Q: The target is a PAS domain-containing protein from Rhodospirillales.

Its sequence is: MAEYKGIERRLVFRLLDYWEKKKNGRKMPALDDIKASELGDDWDWCFLILLGDEGENATFHHVGSLIWPTDRSPLVGKEVSSCAEESLIKQATRFMPRVLELGVPVSIGGECLDGGDKLLYRSTLMPLSSDDEFVDALFGGANCRKVTNK

The starting binder is: NNLEGLKLVITDYKGITYFIFGRPKDPDDDTEFNFSRSVSYEKDGKSDSKTLTWSELDEVMDAFYNELN

A: All the structures and binding effects discussed here are computed predictions, not measurements.

Q: Is binding up, down or flat after p.Val9Phe in the binder?

A: Predicted binding is sharply up. Val9, on the binder's first strand, only grazes the target's Ser107. Phenylalanine rests against that serine and reaches Phe13 and Leu16 on a target helix, so its larger ring probably covers a nonpolar patch that valine cannot. The binder also shifts: its Lys7 gains a salt bridge to the target's Glu20, while its Tyr65 leaves the target's Tyr4. This candidate becomes the best design so far.

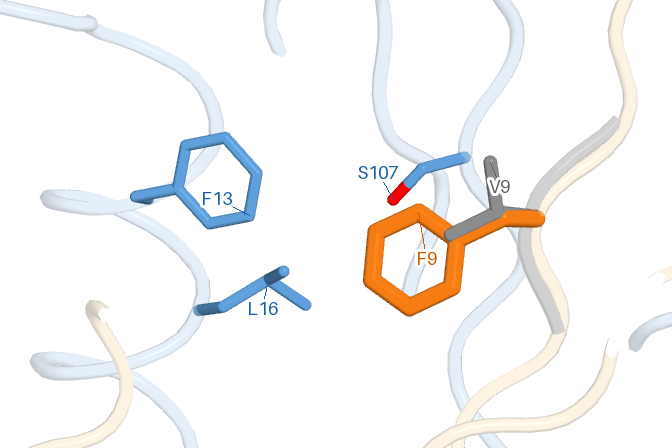
The p.Val9Phe site, with the old side chain in gray, the new one in orange and target residues Phe13, Leu16 and Ser107 in blue. Throughout, dashed lines are the polar contacts of just the one model drawn; a bond that most other predictions lack is treated as absent in the text.

Q: Would adding p.Phe33Tyr be a gain or a loss for binding?

A: Neither one is predicted. On the binder's third strand, Phe33 lies against the target's Phe13 and Leu16, whereas tyrosine keeps only Phe13. Either aromatic ring seems to serve, and Phe33 stays.

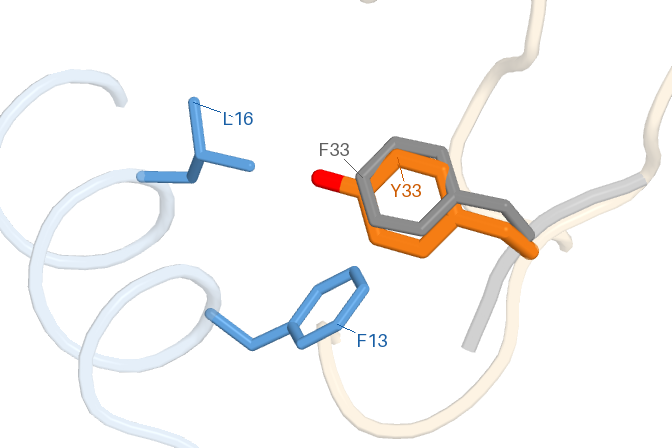
The p.Phe33Tyr site beside target residues Phe13 and Leu16.

Q: Does p.Asp28Tyr improve binding to the target?

A: No, it is modelled as roughly neutral. Asp28, in a binder loop, has a backbone hydrogen bond with the target's Lys21, which tyrosine merely brushes. That bond appears to matter little, and the substitution is not kept.

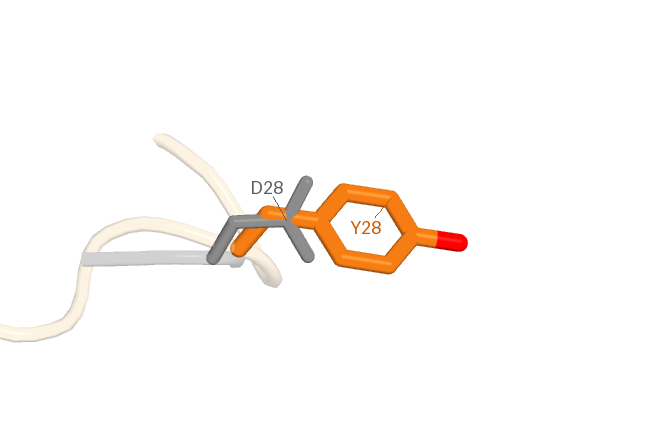
The p.Asp28Tyr site, with no target residue near enough to be drawn.

Q: Does the p.Gly5His candidate lose affinity?

A: No, predicted affinity is preserved. Gly5, in a binder loop, hardly reaches the target's Glu20 and Lys23. Histidine forms a hydrogen bond to Glu20, while the binder's Glu4 loses both a salt bridge to Lys23 and an unfavorable approach to Glu20. These changes may cancel, and glycine stays.

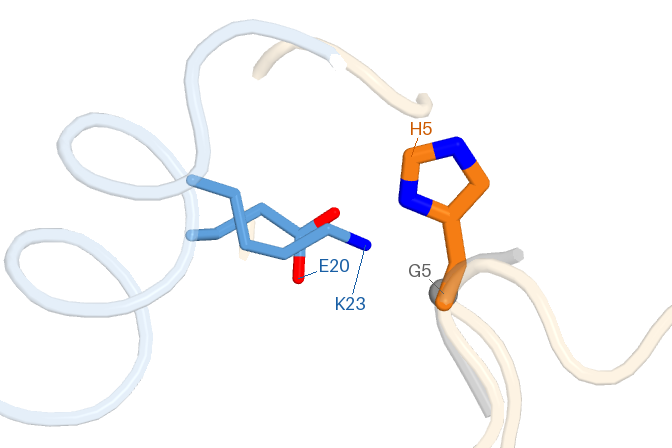
The p.Gly5His site with target residues Glu20 and Lys23.

Q: In which direction does p.Asp30Glu shift affinity?

A: Neither; affinity is expected to stay about the same. The binder's loop residue Asp30 sits against two target acids, Asp17 and Glu20. Glutamate touches both and keeps a backbone hydrogen bond with Asp17, but its negative charge is still close to Glu20. A longer acid probably leaves some repulsion in place, and it is not carried forward.

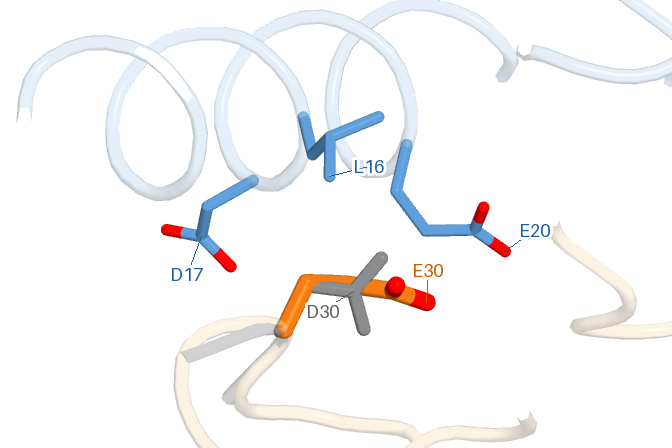
The p.Asp30Glu site with target residues Leu16, Asp17 and Glu20.

Q: Up, down or flat: binding after p.Phe9Tyr?

A: Far down, in the prediction. Tyrosine keeps the contact with the target's Ser107 but loses those with Phe13 and Leu16. It differs only by a hydroxyl, which suggests that a polar tip fits poorly against this nonpolar patch. The binder keeps Phe9.

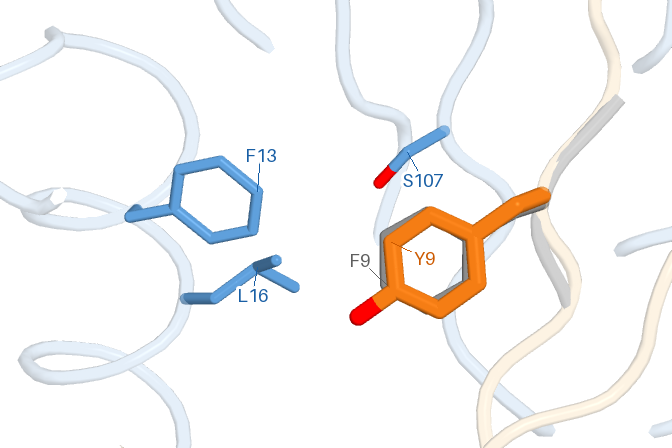
The p.Phe9Tyr site with target residues Phe13, Leu16 and Ser107.

Q: Would p.Phe9Pro be a gain or a loss?

A: A large predicted loss. This candidate cannot be placed reliably on the target, so there are no new contacts to interpret. Proline removes the ring that meets the target's Phe13, Leu16 and Ser107, and its constrained backbone may also distort the binder's first strand. It is set aside.

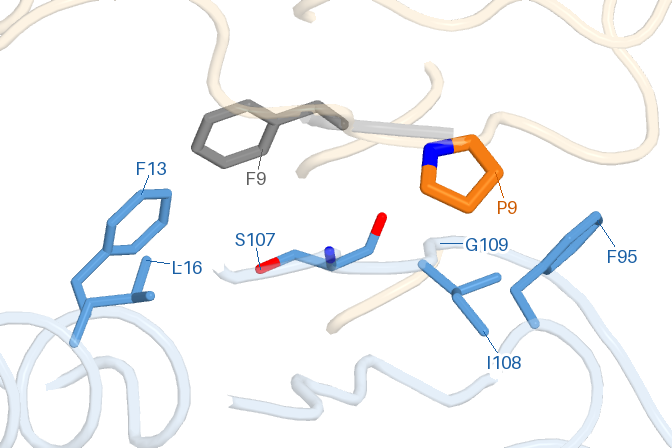
The p.Phe9Pro variant laid onto the earlier design's pose, with target residues including Phe13, Leu16, Phe95 and Ser107.

Q: Does p.Glu67Gln improve binding?

A: No, it makes predicted binding worse. Glu67, on the binder's helix, skims the target's Arg145, and glutamine instead skims Leu120 and Arg122. The binder's Thr11 also loses a hydrogen bond to the backbone of the target's Gly109. Glutamine may give up a charge suited to the nearby arginines without adding useful packing, though such faint contacts leave the cause uncertain. Glu67 stays.

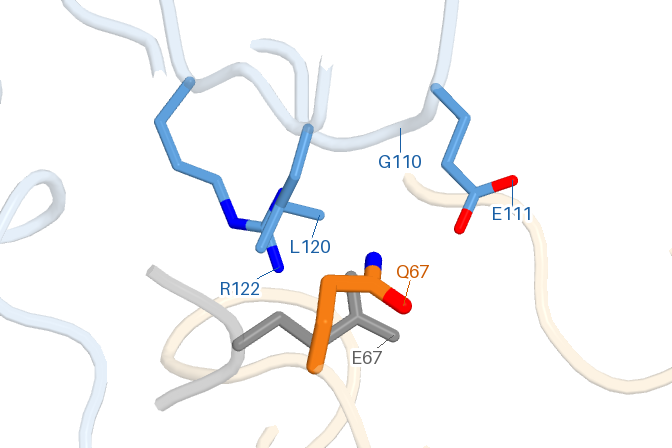
The p.Glu67Gln site with target residues Gly110, Glu111, Leu120 and Arg122.

Q: Does the p.Leu8Lys candidate lose affinity?

A: Yes, computed affinity falls steeply. Leu8, on the binder's first strand, makes backbone hydrogen bonds with the target's Pro105 and Ser107 and leans on Val106. Lysine retains all of these but brings a positive charge near the target's Arg98, and the binder's Phe21 loses contact with the target's Leu102. Repulsion and disturbed nonpolar packing are plausible causes. Leucine is retained.

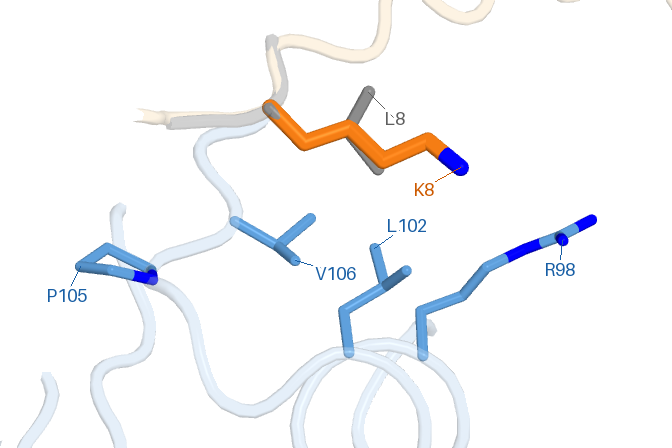
The p.Leu8Lys site with target residues Arg98, Leu102, Pro105 and Val106.

Q: Which way does p.Leu68Asn move affinity?

A: Downward; a large drop is predicted. Leu68, just past the binder's helix, nestles among the target's Leu120, Tyr121, Arg122, Asn143 and Cys144. Asparagine loses that packing and has only a glancing contact with Arg145. The two side chains are similar in size, so leucine's hydrophobic character probably anchors this end of the binder. Leu68 stays.

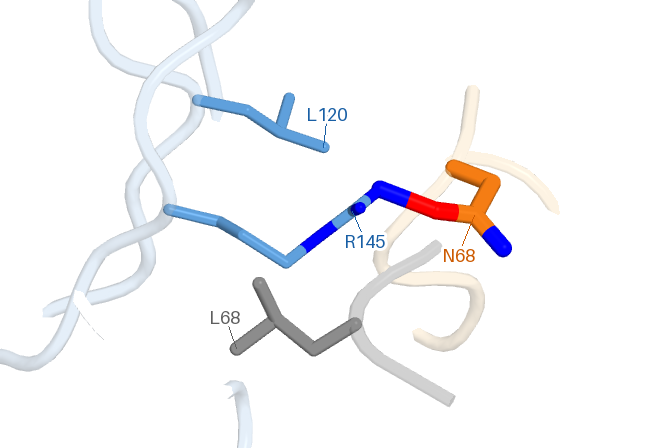
The p.Leu68Asn site, with the old binder laid onto the new pose and target residues Leu120 and Arg145 drawn.

Q: Is binding up, down or flat after p.Phe9Gln?

A: Predicted binding is down by a wide margin, and no dependable pose emerges. A flexible, polar amide is presumably a poor replacement for an aromatic ring beside the target's Phe13 and Leu16. The best design so far is unchanged.

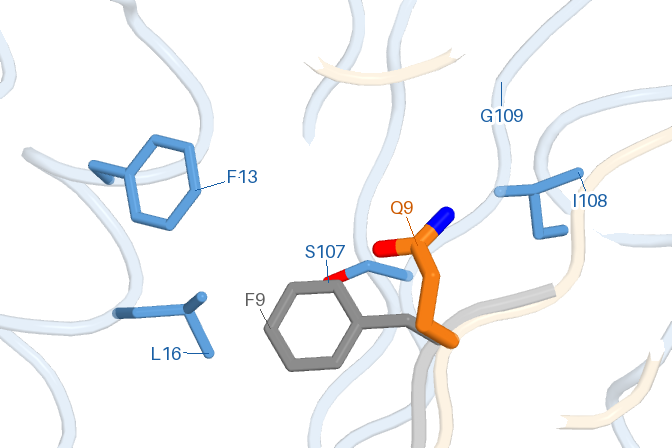
The p.Phe9Gln site with target residues Phe13, Leu16, Ser107, Ile108 and Gly109.

Q: Would p.Leu8Thr be a gain or a loss?

A: A heavy loss is expected, with a placement too uncertain to read contacts from. Threonine generally suits strands, but it is shorter and more polar than leucine and may cover the target's Val106 less well. The binder keeps Leu8.

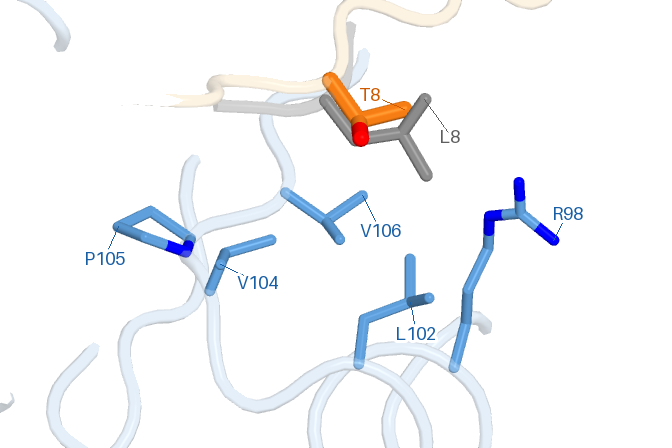
The p.Leu8Thr site with target residues Arg98, Leu102, Val104, Pro105 and Val106.

Q: Does p.Phe9Ser improve binding?

A: No, modelled binding is much worse, and the complex has no trustworthy arrangement. Small, polar serine probably offers neither the reach nor the nonpolar surface that phenylalanine presents to the target's Phe13 and Leu16. Phenylalanine remains.

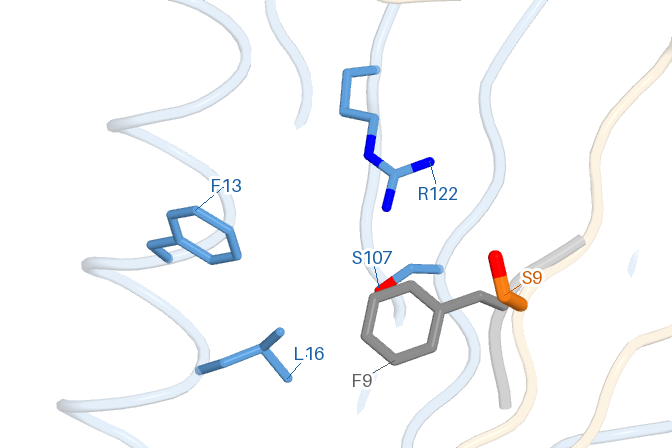
The p.Phe9Ser site with target residues Phe13, Leu16, Ser107 and Arg122.

Q: Does the p.Glu67Ile candidate lose affinity?

A: No, it gains predicted affinity. Where glutamate only grazes the target's Arg145, isoleucine settles against Gly109, Gly110, Leu120 and Arg122. The binder's Tyr65 and Asn69 gain backbone hydrogen bonds with the target's Arg122 and Arg145, respectively, although its Phe9 loses contact with the target's Phe13 and Leu16. Since glutamine also removes the charge yet fares worse, the benefit probably comes from nonpolar packing. This is now the best design so far.

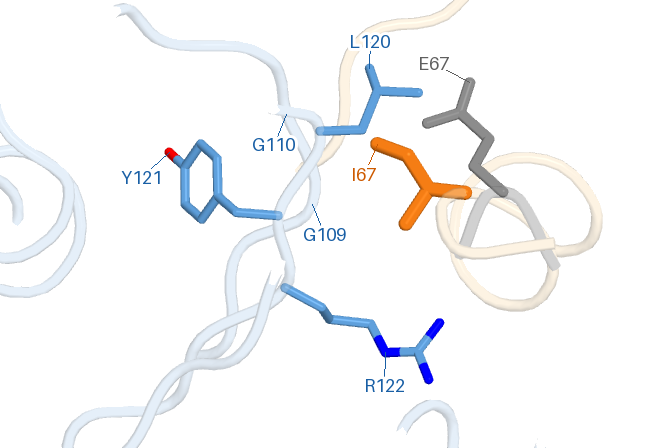
The p.Glu67Ile site with target residues Gly109, Gly110, Leu120, Tyr121 and Arg122.

Q: In which direction does p.Thr11Gln shift affinity?

A: Neither; computed affinity is about the same. In the best design so far, Thr11 on the first strand only lightly touches the target's Gly109. Glutamine lies against that glycine and hydrogen-bonds to its backbone. The contacts do not explain why this brings no gain, and threonine stays.

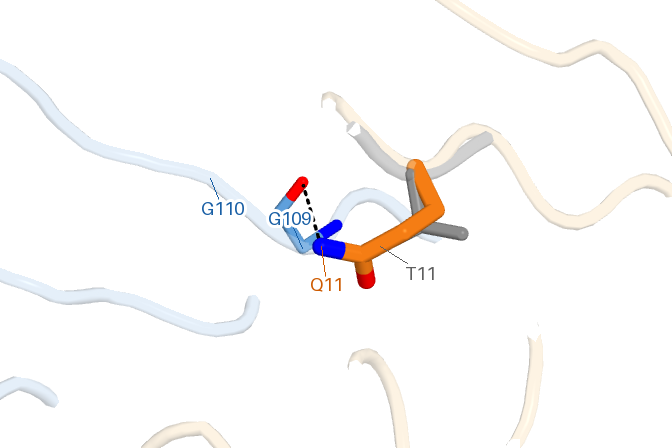
The p.Thr11Gln site with target residues Gly109 and Gly110.

Q: Up, down or flat: binding after p.Asp30Gln?

A: Up, according to the prediction. The binder's Asp30 holds its negative charge close to the target's Asp17, whereas neutral glutamine rests against Leu16, Asp17 and Glu20. The binder's Lys7 also gains packing against that Glu20. Glutamate, of similar length, brings no gain in an earlier design, so relief of repulsion is the likelier explanation. This substitution is kept.

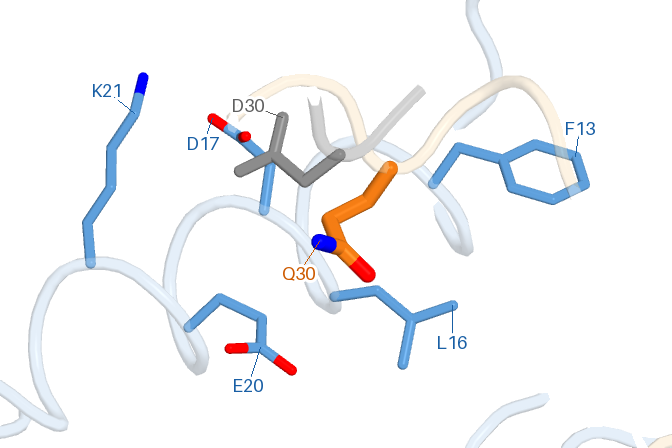
The p.Asp30Gln site with target residues Phe13, Leu16, Asp17, Glu20 and Lys21.

Q: Which design is best overall?

A: The one carrying p.Val9Phe + p.Asp30Gln + p.Glu67Ile. It is predicted to bind far better than the start, and its interface is modelled with confidence.

Its sequence is: NNLEGLKLFITDYKGITYFIFGRPKDPDDQTEFNFSRSVSYEKDGKSDSKTLTWSELDEVMDAFYNILN

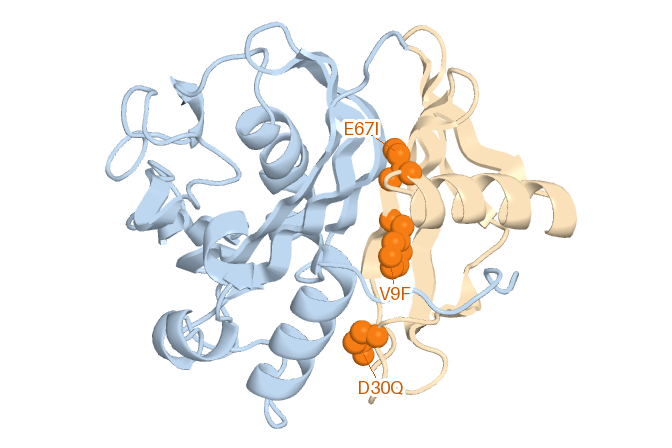
The whole final complex, with the target in pale blue, the binder in pale orange and the side chains that differ from the start as orange spheres.

Q: What does this target want from a binder?

A: The predictions favor a strand that pairs with the target's backbone, flanked by nonpolar side chains. Binder residues Leu8, Ile10 and Asp12 hydrogen-bond along the target's Pro105, Ser107 and Gly109. The binder's Leu8, Ile10, Phe19 and Phe21 together cover the target's Phe95, Arg98, Leu102 and Val106, while its Phe33, Phe64 and Tyr65 gather around the target's Phe13. Of these binder positions, only 8 and 33 are varied: leucine is strongly preferred to lysine or threonine at 8, and 33 accepts either phenylalanine or tyrosine.

At binder position 9, phenylalanine is favored well above valine, tyrosine, proline, glutamine and serine. In the final model it rests only on the target's Ser107, so reaching the target helix may not be the whole reason.

Near the binder's C-terminus, the predictions favor hydrophobic Ile67 and Leu68, against the target's Leu120 to Arg122 stretch, and disfavor the polar amides tried there. At binder position 30, facing the target's Asp17 and Glu20, they favor neutral glutamine over an acid. Extra hydrogen bonds from binder positions 5 and 11 bring no predicted gain. The main things to avoid are polar side chains at the nonpolar anchors and charges placed beside like charges on the target.